# Fitting a nanobody to an ABM domain

A tryptophan on a helix is the largest side chain at this site, a patch of helices and strands on an ABM domain-containing protein from Acetobacteraceae.

Target: MSCEIVRAFTVLPSQIETFESTYGPEGPWARLYRNVRDYRGTRLIADMAKRGDYIAIDEWSSHEAWLAFQNDHPDAFAALDAACSPLLQTMTFIGAFRVVSP

Starting nanobody: QVQLVESGGGMVQPGGSLRLSCAASGFEIENYYMSWVRRAPGKGPEWVSTISFFQGFKYYADSVKGRFTISRDNAKNTLYLQMNSLKPEDTALYYCARARGAGRSLENPEYWGQGTQVTVSS

This is the structural model for those sequences.
Amino acid sequence: MSCEIVRAFTVLPSQIETFESTYGPEGPWARLYRNVRDYRGTRLIADMAKRGDYIAIDEWSSHEAWLAFQNDHPDAFAALDAACSPLLQTMTFIGAFRVVSP
Amino acid sequence: QVQLVESGGGMVQPGGSLRLSCAASGFEIENYYMSWVRRAPGKGPEWVSTISFFQGFKYYADSVKGRFTISRDNAKNTLYLQMNSLKPEDTALYYCARARGAGRSLENPEYWGQGTQVTVSS
């Protein structure tokens, strides 16, 4: 059952362009997941009312696959999160969600 | 209002143990990277350990691996650091921090507590 991993970000105004490219198809997150079959993509959506506020929704083939990736690559994920932290005011984990219906 | 309050510091002999606590309020610690950072006399901040949001993956500086254990109790909204086999070089003011990422960089954390002193000496 597919799983949506949801995080919220508040991005420093001066870092918005860099933040968006970091999560883009040529960014380091796409590179991290390049050959990870269970990763199905990320939707990065910006709040239309609050400049600099974002939701990132990572789709995985299952919750267990997401957990297993982090167990298998704990340093790579953590290092990339640490490298991205200077772009942010806040990062919050919202939750892991299953898709109920389109 | 975000608050972090550290406790559990004290004076111990080399080889001793201490358990530090960090009571958090104003947010749920399960939703953030949480870190321990220390500052020895005359030195800048040194990252010690981080626990990840949700799953609780644990990361340690090389200098403390195998001796320190980070943990949290989500129901009490409290972060812990169990420190075993303490050495004189572990003497420092220890801070609990809410981090924006894994906390292994030179990047300052988002919020800090006031700190709790750990002194290891004969």
């Amino acid at each position: 059952m597919s799983c949506e991993i949801v995080r919220a970000f508040t991005v420093l105004p001066s870092q918005i362009e860099t933040f968006e490219s970091t999560y883009g198809p040529e960014g380091p997150w796409a590179r991290l997941y390049r050959n990870v079959r269970d990763y199905r993509g990320t939707r990065l959506i910006a709040d239309m009312a609050k400049r600099g506020d974002y939701i990132a929704i990572d789709e995985w083939s299952s919750h267990e696959a997401w957990l297993a990736f982090q167990n298998d690559h704990p340093d790579a994920f953590a290092a990339l999160d640490a490298a991205c932290s200077p772009l942010l005011q806040t990062m919050t984990f919202i939750g892991a969600f299953r898709v109920v219906s389109p | 209002q975000v608050q972090l309050v550290e406790s559990g510091g004290g004076m111990v002999q080399p080889g001793g143990s201490l358990r530090l606590s960090c009571a958090a309020s104003g947010f749920e610690i399960e939703n953030y990277y949480m870190s321990w950072v220390r500052r020895a006399p005359g030195k800048g901040p040194e990252w010690v350990s981080t626990i990840s949001f949700f799953q609780g993956f644990k990361y340690y500086a090389d200098s403390v691996k195998g001796r320190f254990t980070i943990s949290r109790d989500n129901a009490k909204n409290t972060l812990y650091l169990q420190m075993n086999s303490l050495k004189p070089e572990d003497t420092a003011l220890y801070y609990c921090a809410r981090a924006r990422g894994a906390g292994r960089s030179l990047e300052n954390p988002e919020y800090w507590g006031q700190g709790t002193q750990v002194t290891v000496s004969s």

Every structure and change in binding described here is predicted, and none is measured. Numbering is sequential along each chain. Mutations are always in the nanobody, and each variant is compared with the reference, the best design so far.

## 1. N31H

Problem: Asn31 in CDR1 shares a backbone hydrogen bond with target Phe93. Suppose someone swaps in N31H. Would that be an upgrade for binding?

Solution: No, a predicted downgrade. His31 keeps that bond and adds another to the same backbone, so the contacts do not explain the loss.

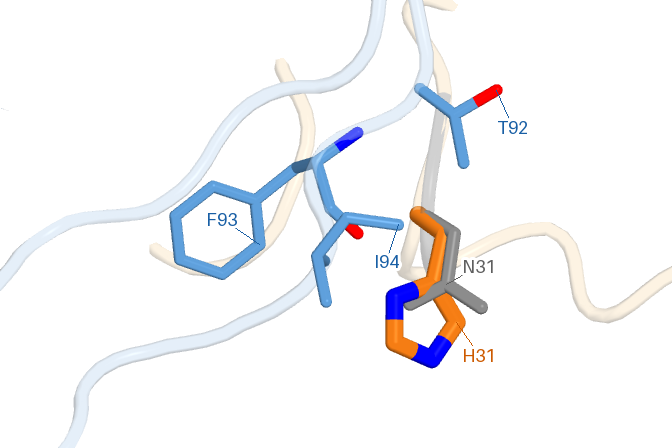
N31H, with the old side chain gray, the new one orange, and target Thr92, Phe93 and Ile94 blue. Only one of the repeated predictions is pictured each time, with dashes for its possible hydrogen bonds; only those that persist from model to model count as bonds in the text.

## 2. A102L and R104L

Problem: In CDR3, Ala102 rests on target Ala78, and Arg104 forms a salt bridge with target Asp75. How do A102L and R104L change affinity?

Solution: They probably lower it sharply, as modelled. No reliable binding position emerges. Added bulk or lost charge could be responsible.

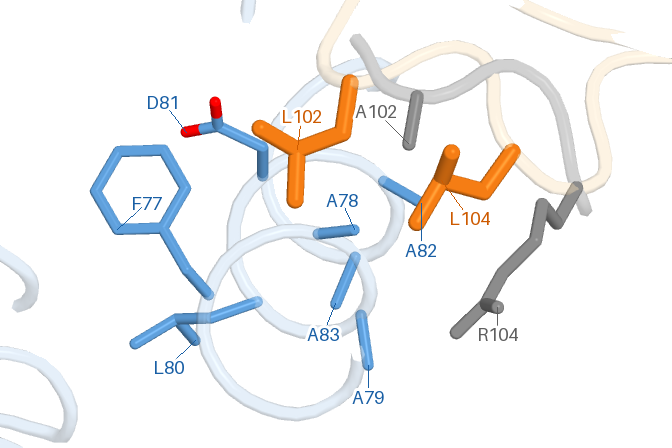
A102L and R104L overlaid on the reference pose, near target Ala78, Asp81 and Ala82.

## 3. Q55G

Problem: Gln55 in CDR2 lies against target Trp66 and Leu67. Is Q55G expected to enhance or reduce affinity?

Solution: Expected to reduce it greatly. The nanobody's placement becomes uncertain. Glycine may leave this helix uncovered or loosen the loop.

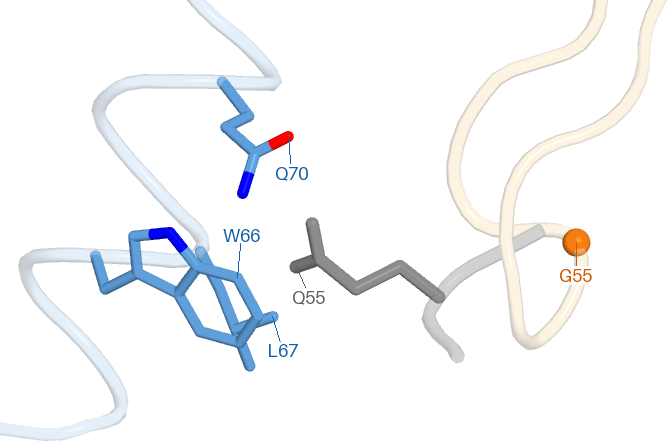
Q55G overlaid on the reference pose, near target Trp66, Leu67 and Gln70.

## 4. F53L

Problem: Phe53 in CDR2 nestles against target Met91 and Phe93. Would swapping in F53L be an upgrade?

Solution: No, a large predicted downgrade. The complex cannot be modelled with confidence. Leucine is hydrophobic too, but these sulfur-containing and aromatic neighbours may need a broad, flat ring.

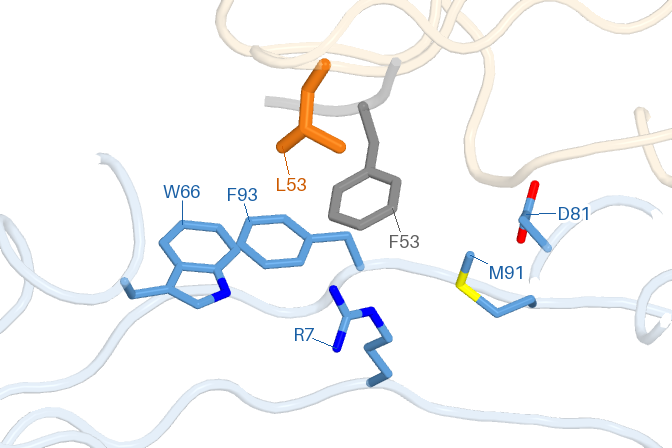
F53L beside target Trp66, Met91 and Phe93.

## 5. F54I

Problem: Phe54 in CDR2 touches target Trp66 and Phe93. How does F54I change affinity?

Solution: Predicted affinity falls steeply, leaving no dependable pose. Isoleucine branches close to the backbone, which may strain or crowd this part of the loop.

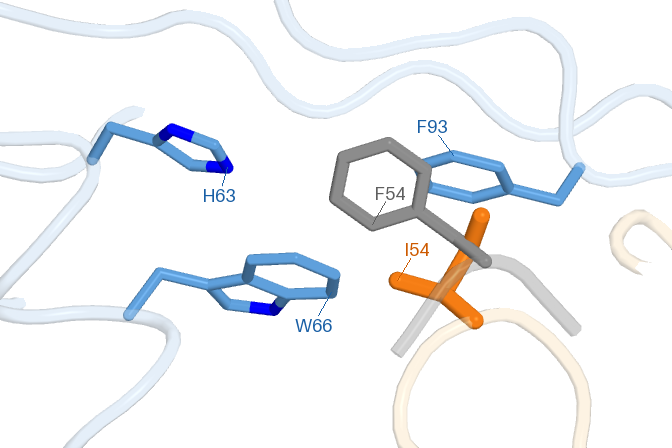
F54I beside target His63, Trp66 and Phe93.

## 6. F53V and G101L

Problem: Phe53 contacts target Met91 and Phe93, while Gly101 in CDR3 grazes target Asp81 and Ser85. Are F53V and G101L together expected to be affinity-enhancing or affinity-reducing?

Solution: Expected to be strongly reducing, with no clear binding mode. Losing the ring may hurt, as with F53L, but the two effects cannot be separated.

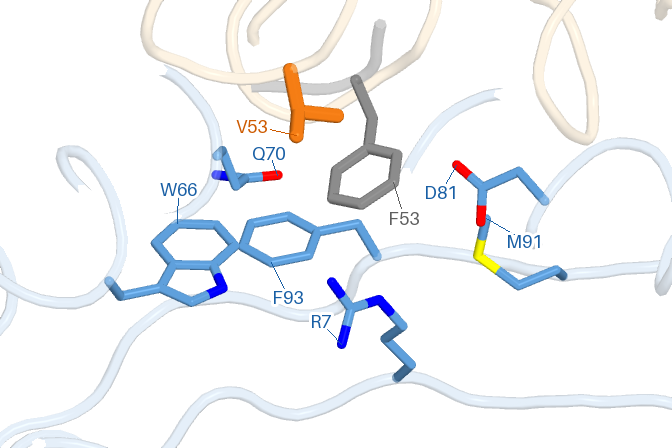
F53V beside target Trp66, Met91 and Phe93.

## 7. Y33N

Problem: Tyr33 in CDR1 hydrogen-bonds to target Asp81 and leans on both it and Met91. Suppose someone swaps in Y33N. Is that an upgrade?

Solution: No, a major computed downgrade. The interface is left undefined. Asparagine can donate hydrogen bonds but probably lacks tyrosine's reach and packing surface.

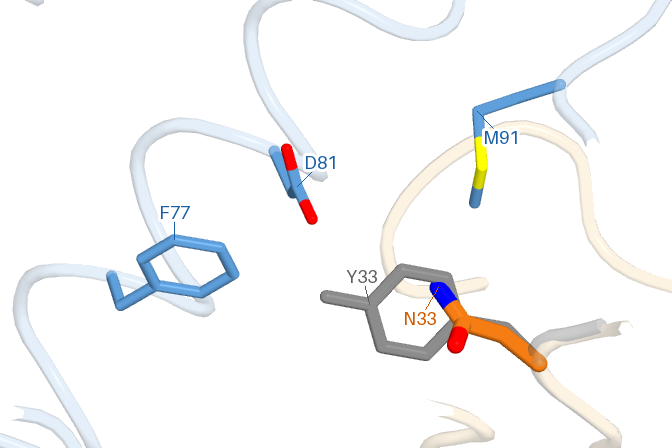
Y33N overlaid on the reference pose, near target Phe77, Asp81 and Met91.

## 8. E110S

Problem: Glu110 in CDR3 lies against target Thr90 and hydrogen-bonds to it. How does E110S change affinity?

Solution: It probably lowers it, according to the prediction. Ser110 bonds to the backbone of target Gln89 instead, which apparently does not repay the lost contacts.

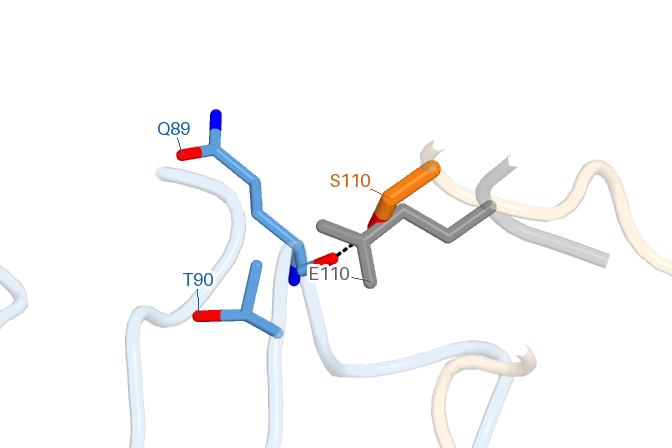
E110S beside target Gln89 and Thr90.

## 9. G101H

Problem: Gly101 only brushes target Asp81 and Ser85. Is G101H expected to enhance or reduce affinity?

Solution: Expected to reduce it severely. No trustworthy pose remains. There may be little room for a large side chain, or CDR3 may need glycine's backbone freedom.

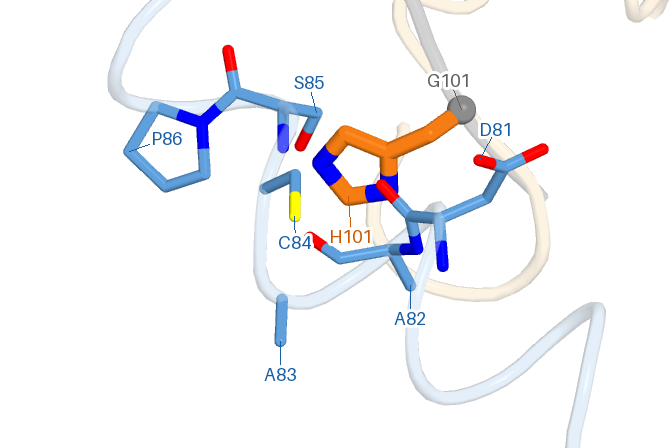
G101H overlaid on the reference pose, near target Asp81, Ala82 and Ser85.

## 10. F53H and Y59F

Problem: Phe53 meets target Met91 and Phe93. Tyr59, also in CDR2, touches target Ala78 and hydrogen-bonds to the backbone of target Pro74. Would F53H with Y59F be an upgrade?

Solution: No, a steep predicted downgrade, without a settled placement. One mutation puts a polar ring among hydrophobic neighbours and the other removes a bonding hydroxyl. Either could matter.

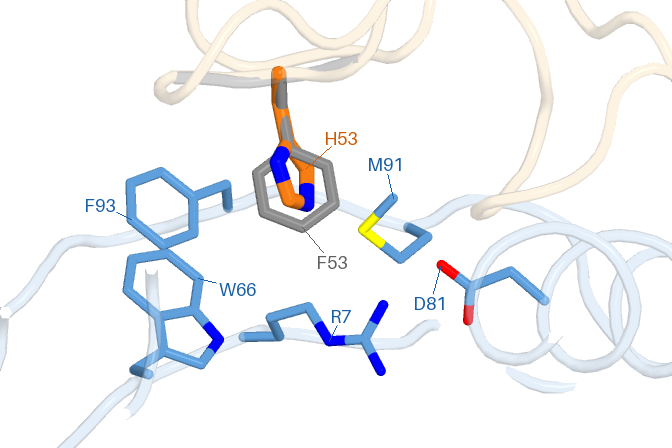
F53H overlaid on the reference pose, near target Trp66, Met91 and Phe93.

## 11. Y33A

Problem: Tyr33 spans target Asp81 and Met91. How does Y33A change affinity?

Solution: Computed affinity drops sharply, and the pose becomes unreliable. Together with Y33N, this suggests that small side chains cannot bridge the two target residues.

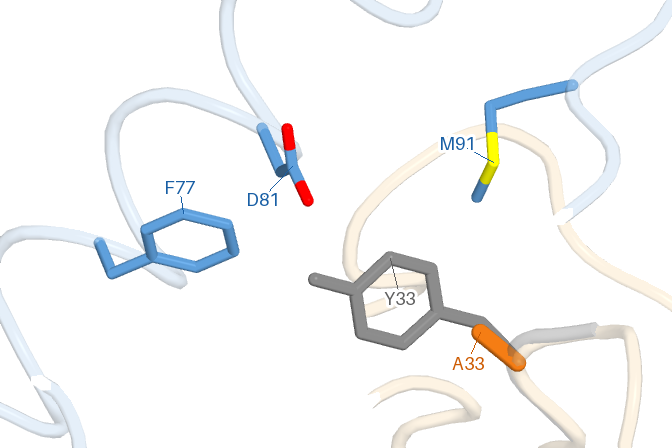
Y33A overlaid on the reference pose, near target Phe77, Asp81 and Met91.

## 12. A102Y

Problem: Ala102 sits against target Ala78. Is A102Y expected to be affinity-enhancing or affinity-reducing?

Solution: Expected to be strongly reducing. No convincing complex emerges, perhaps because tyrosine is too large to fit between the loop and the helix.

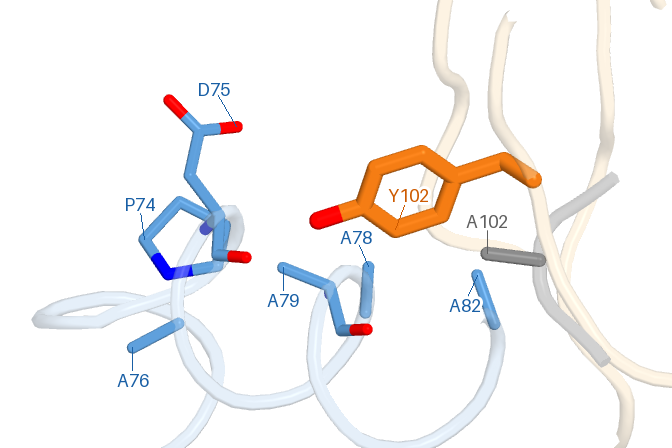
A102Y overlaid on the reference pose, near target Asp75, Ala78 and Ala79.

## 13. F57H and Y59E

Problem: Phe57 in CDR2 covers target Gln70 and Asn71, while Tyr59 engages target Pro74 and Ala78. Suppose someone swaps in F57H and Y59E. Is that an upgrade?

Solution: No, a large predicted downgrade, with the interface unresolved. Glutamate may be unwelcome near target Asp75, although neither mutation is tested alone.

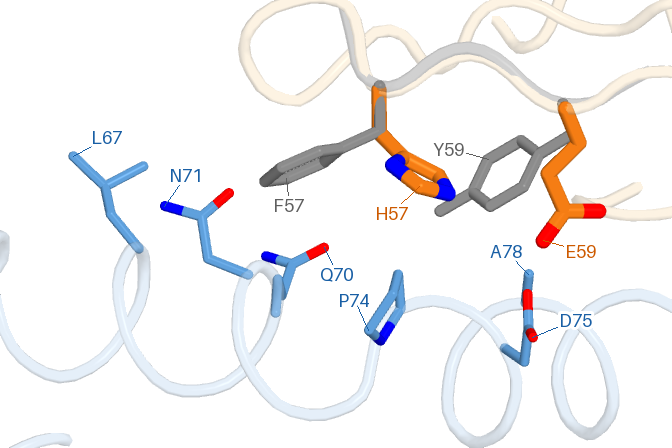
F57H and Y59E overlaid on the reference pose, near target Gln70, Asn71, Pro74 and Asp75.

## 14. S52Q

Problem: Ser52 in CDR2 has no consistent contact with the target. How does S52Q change affinity?

Solution: It probably raises it, as modelled. Gln52 lightly touches target Gln70 and Phe77, so its extra length may fill a gap. This variant becomes the reference.

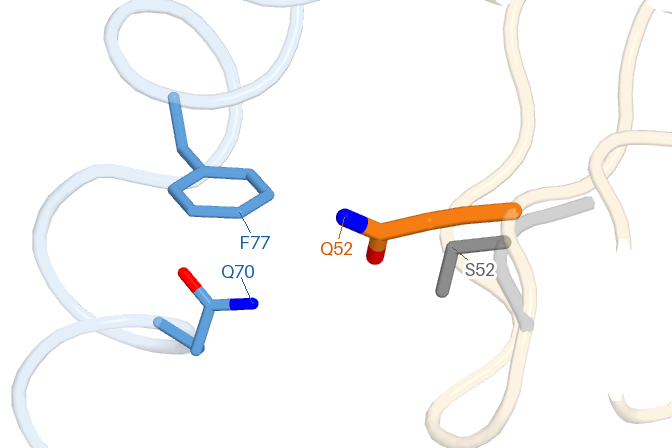
S52Q beside target Gln70 and Phe77.

## 15. Q52D and F57Y

Problem: Gln52 grazes target Gln70 and Phe77, and Phe57 now covers target Gln70, Asn71 and Pro74. Are Q52D and F57Y expected to enhance or reduce affinity?

Solution: Expected to reduce it greatly. The binding position is uncertain. A short, charged aspartate may be costly to bury, though the added hydroxyl could also contribute. Gln52 stays.

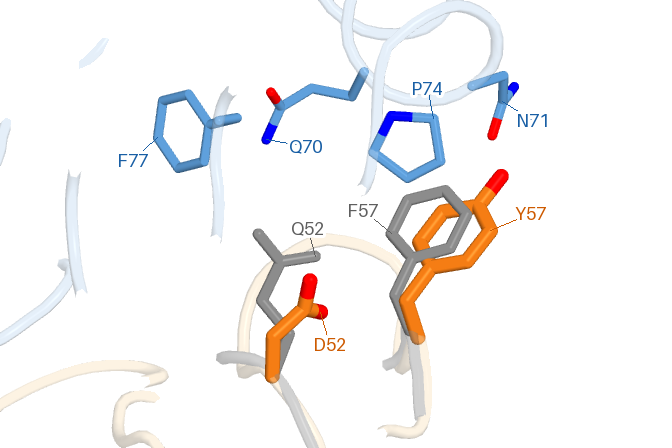
Q52D and F57Y overlaid on the reference pose, near target Gln70, Asn71, Pro74 and Phe77.

## 16. F54G

Problem: Phe54 still rests on target Trp66 and Phe93. Would swapping in F54G be an upgrade?

Solution: Yes, a predicted upgrade. Gly54 only skims target Phe93, while Gln55 loses contact with target Gln70 and Phe57 with target Pro74. The contacts therefore do not explain the gain. Glycine may allow a loop shape that phenylalanine hinders and isoleucine hinders more. The reference now carries S52Q and F54G.

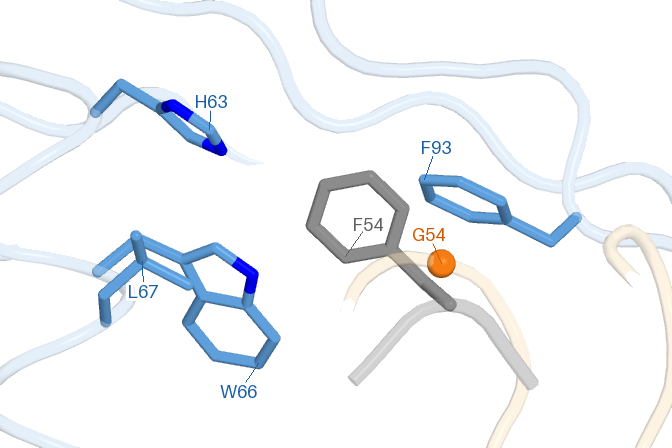
F54G beside target Trp66, Leu67 and Phe93.

## 17. N31H and F57Y

Problem: Asn31 pairs with the backbone of target Phe93, and Phe57 touches target Gln70 and Asn71. How do N31H and F57Y change affinity?

Solution: Predicted affinity is about unchanged, so the reference stays. His31 again adds a bond to target Phe93, Tyr57 shifts to target Pro74, and Phe53 loses a contact with target Arg7. Gains and losses may cancel.

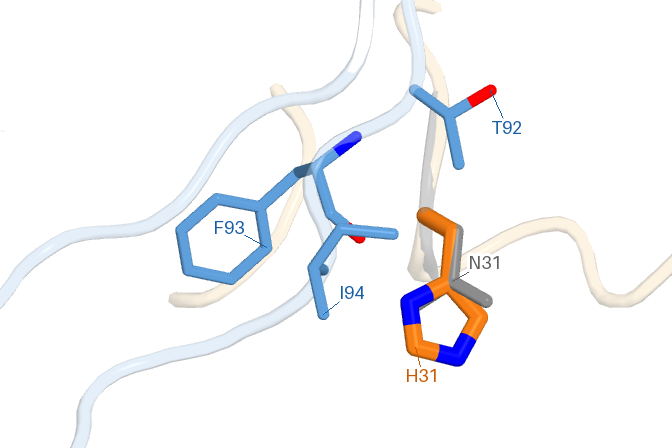
N31H beside target Thr92, Phe93 and Ile94.

## 18. Y32H and F57L

Problem: Tyr32 in CDR1 lies against target Met91 and Thr92, hydrogen-bonding to the latter. Phe57 touches target Gln70 and Asn71. Are Y32H and F57L expected to be affinity-enhancing or affinity-reducing?

Solution: Expected to be enhancing, and both are kept. His32 stays against target Thr92, and both it and binder Glu110 gain hydrogen bonds to the backbone of target Met91. Leu57 rests on target Gln70 and Pro74. A better fit to the strand, the helix or both may explain the gain.

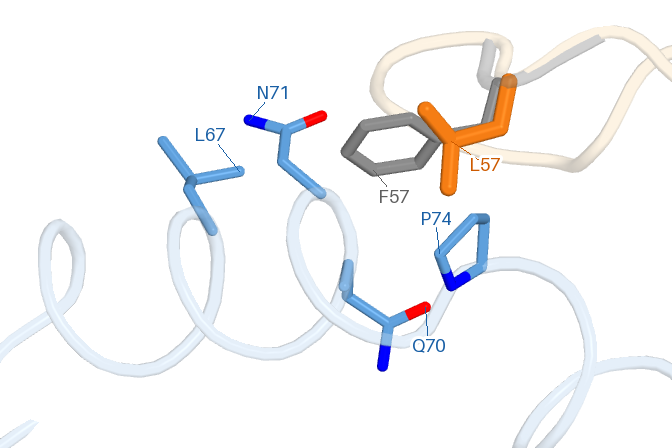
F57L beside target Gln70, Asn71 and Pro74.

## What this target wants

The best design combines Y32H, S52Q, F54G and F57L. It is predicted to bind far better than the starting nanobody, with a confidently modelled interface.

Final nanobody: QVQLVESGGGMVQPGGSLRLSCAASGFEIENHYMSWVRRAPGKGPEWVSTIQFGQGLKYYADSVKGRFTISRDNAKNTLYLQMNSLKPEDTALYYCARARGAGRSLENPEYWGQGTQVTVSS

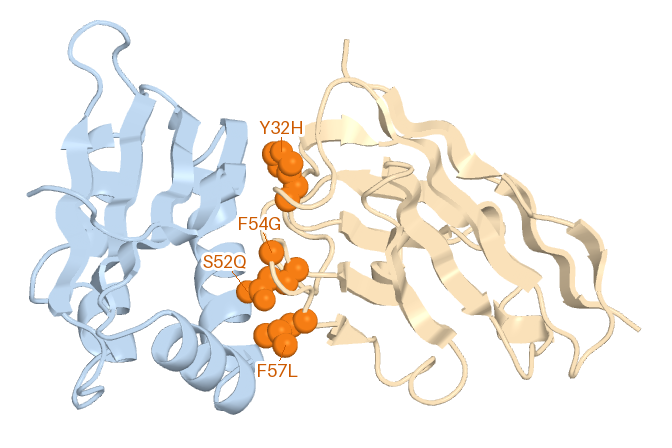
The final complex, with the target pale blue, the nanobody pale orange and the mutated side chains as orange spheres.

The predictions favor an aromatic core. Binder Phe53 gathers target Trp66, Phe77, Met91 and Phe93 around its ring, while binder Tyr33 bridges target Asp81 and Met91.

Along the target's stretch from Leu88 to Phe93, they favor hydrogen bonds to the backbone, supplied by binder Asn31, His32, Arg100 and Glu110. The helices suit a mixture of neutral polar and hydrophobic groups. Binder Gln52 bonds to target Gln70 in the final model, Gln55 covers target Leu67, and Leu57 and Tyr59 meet target Pro74.

Elsewhere in the binder, the predictions favor small residues: glycine at 54 and 101, and alanine at 102. They argue against adding bulk there, replacing the core rings, or shortening Gln55 or Glu110.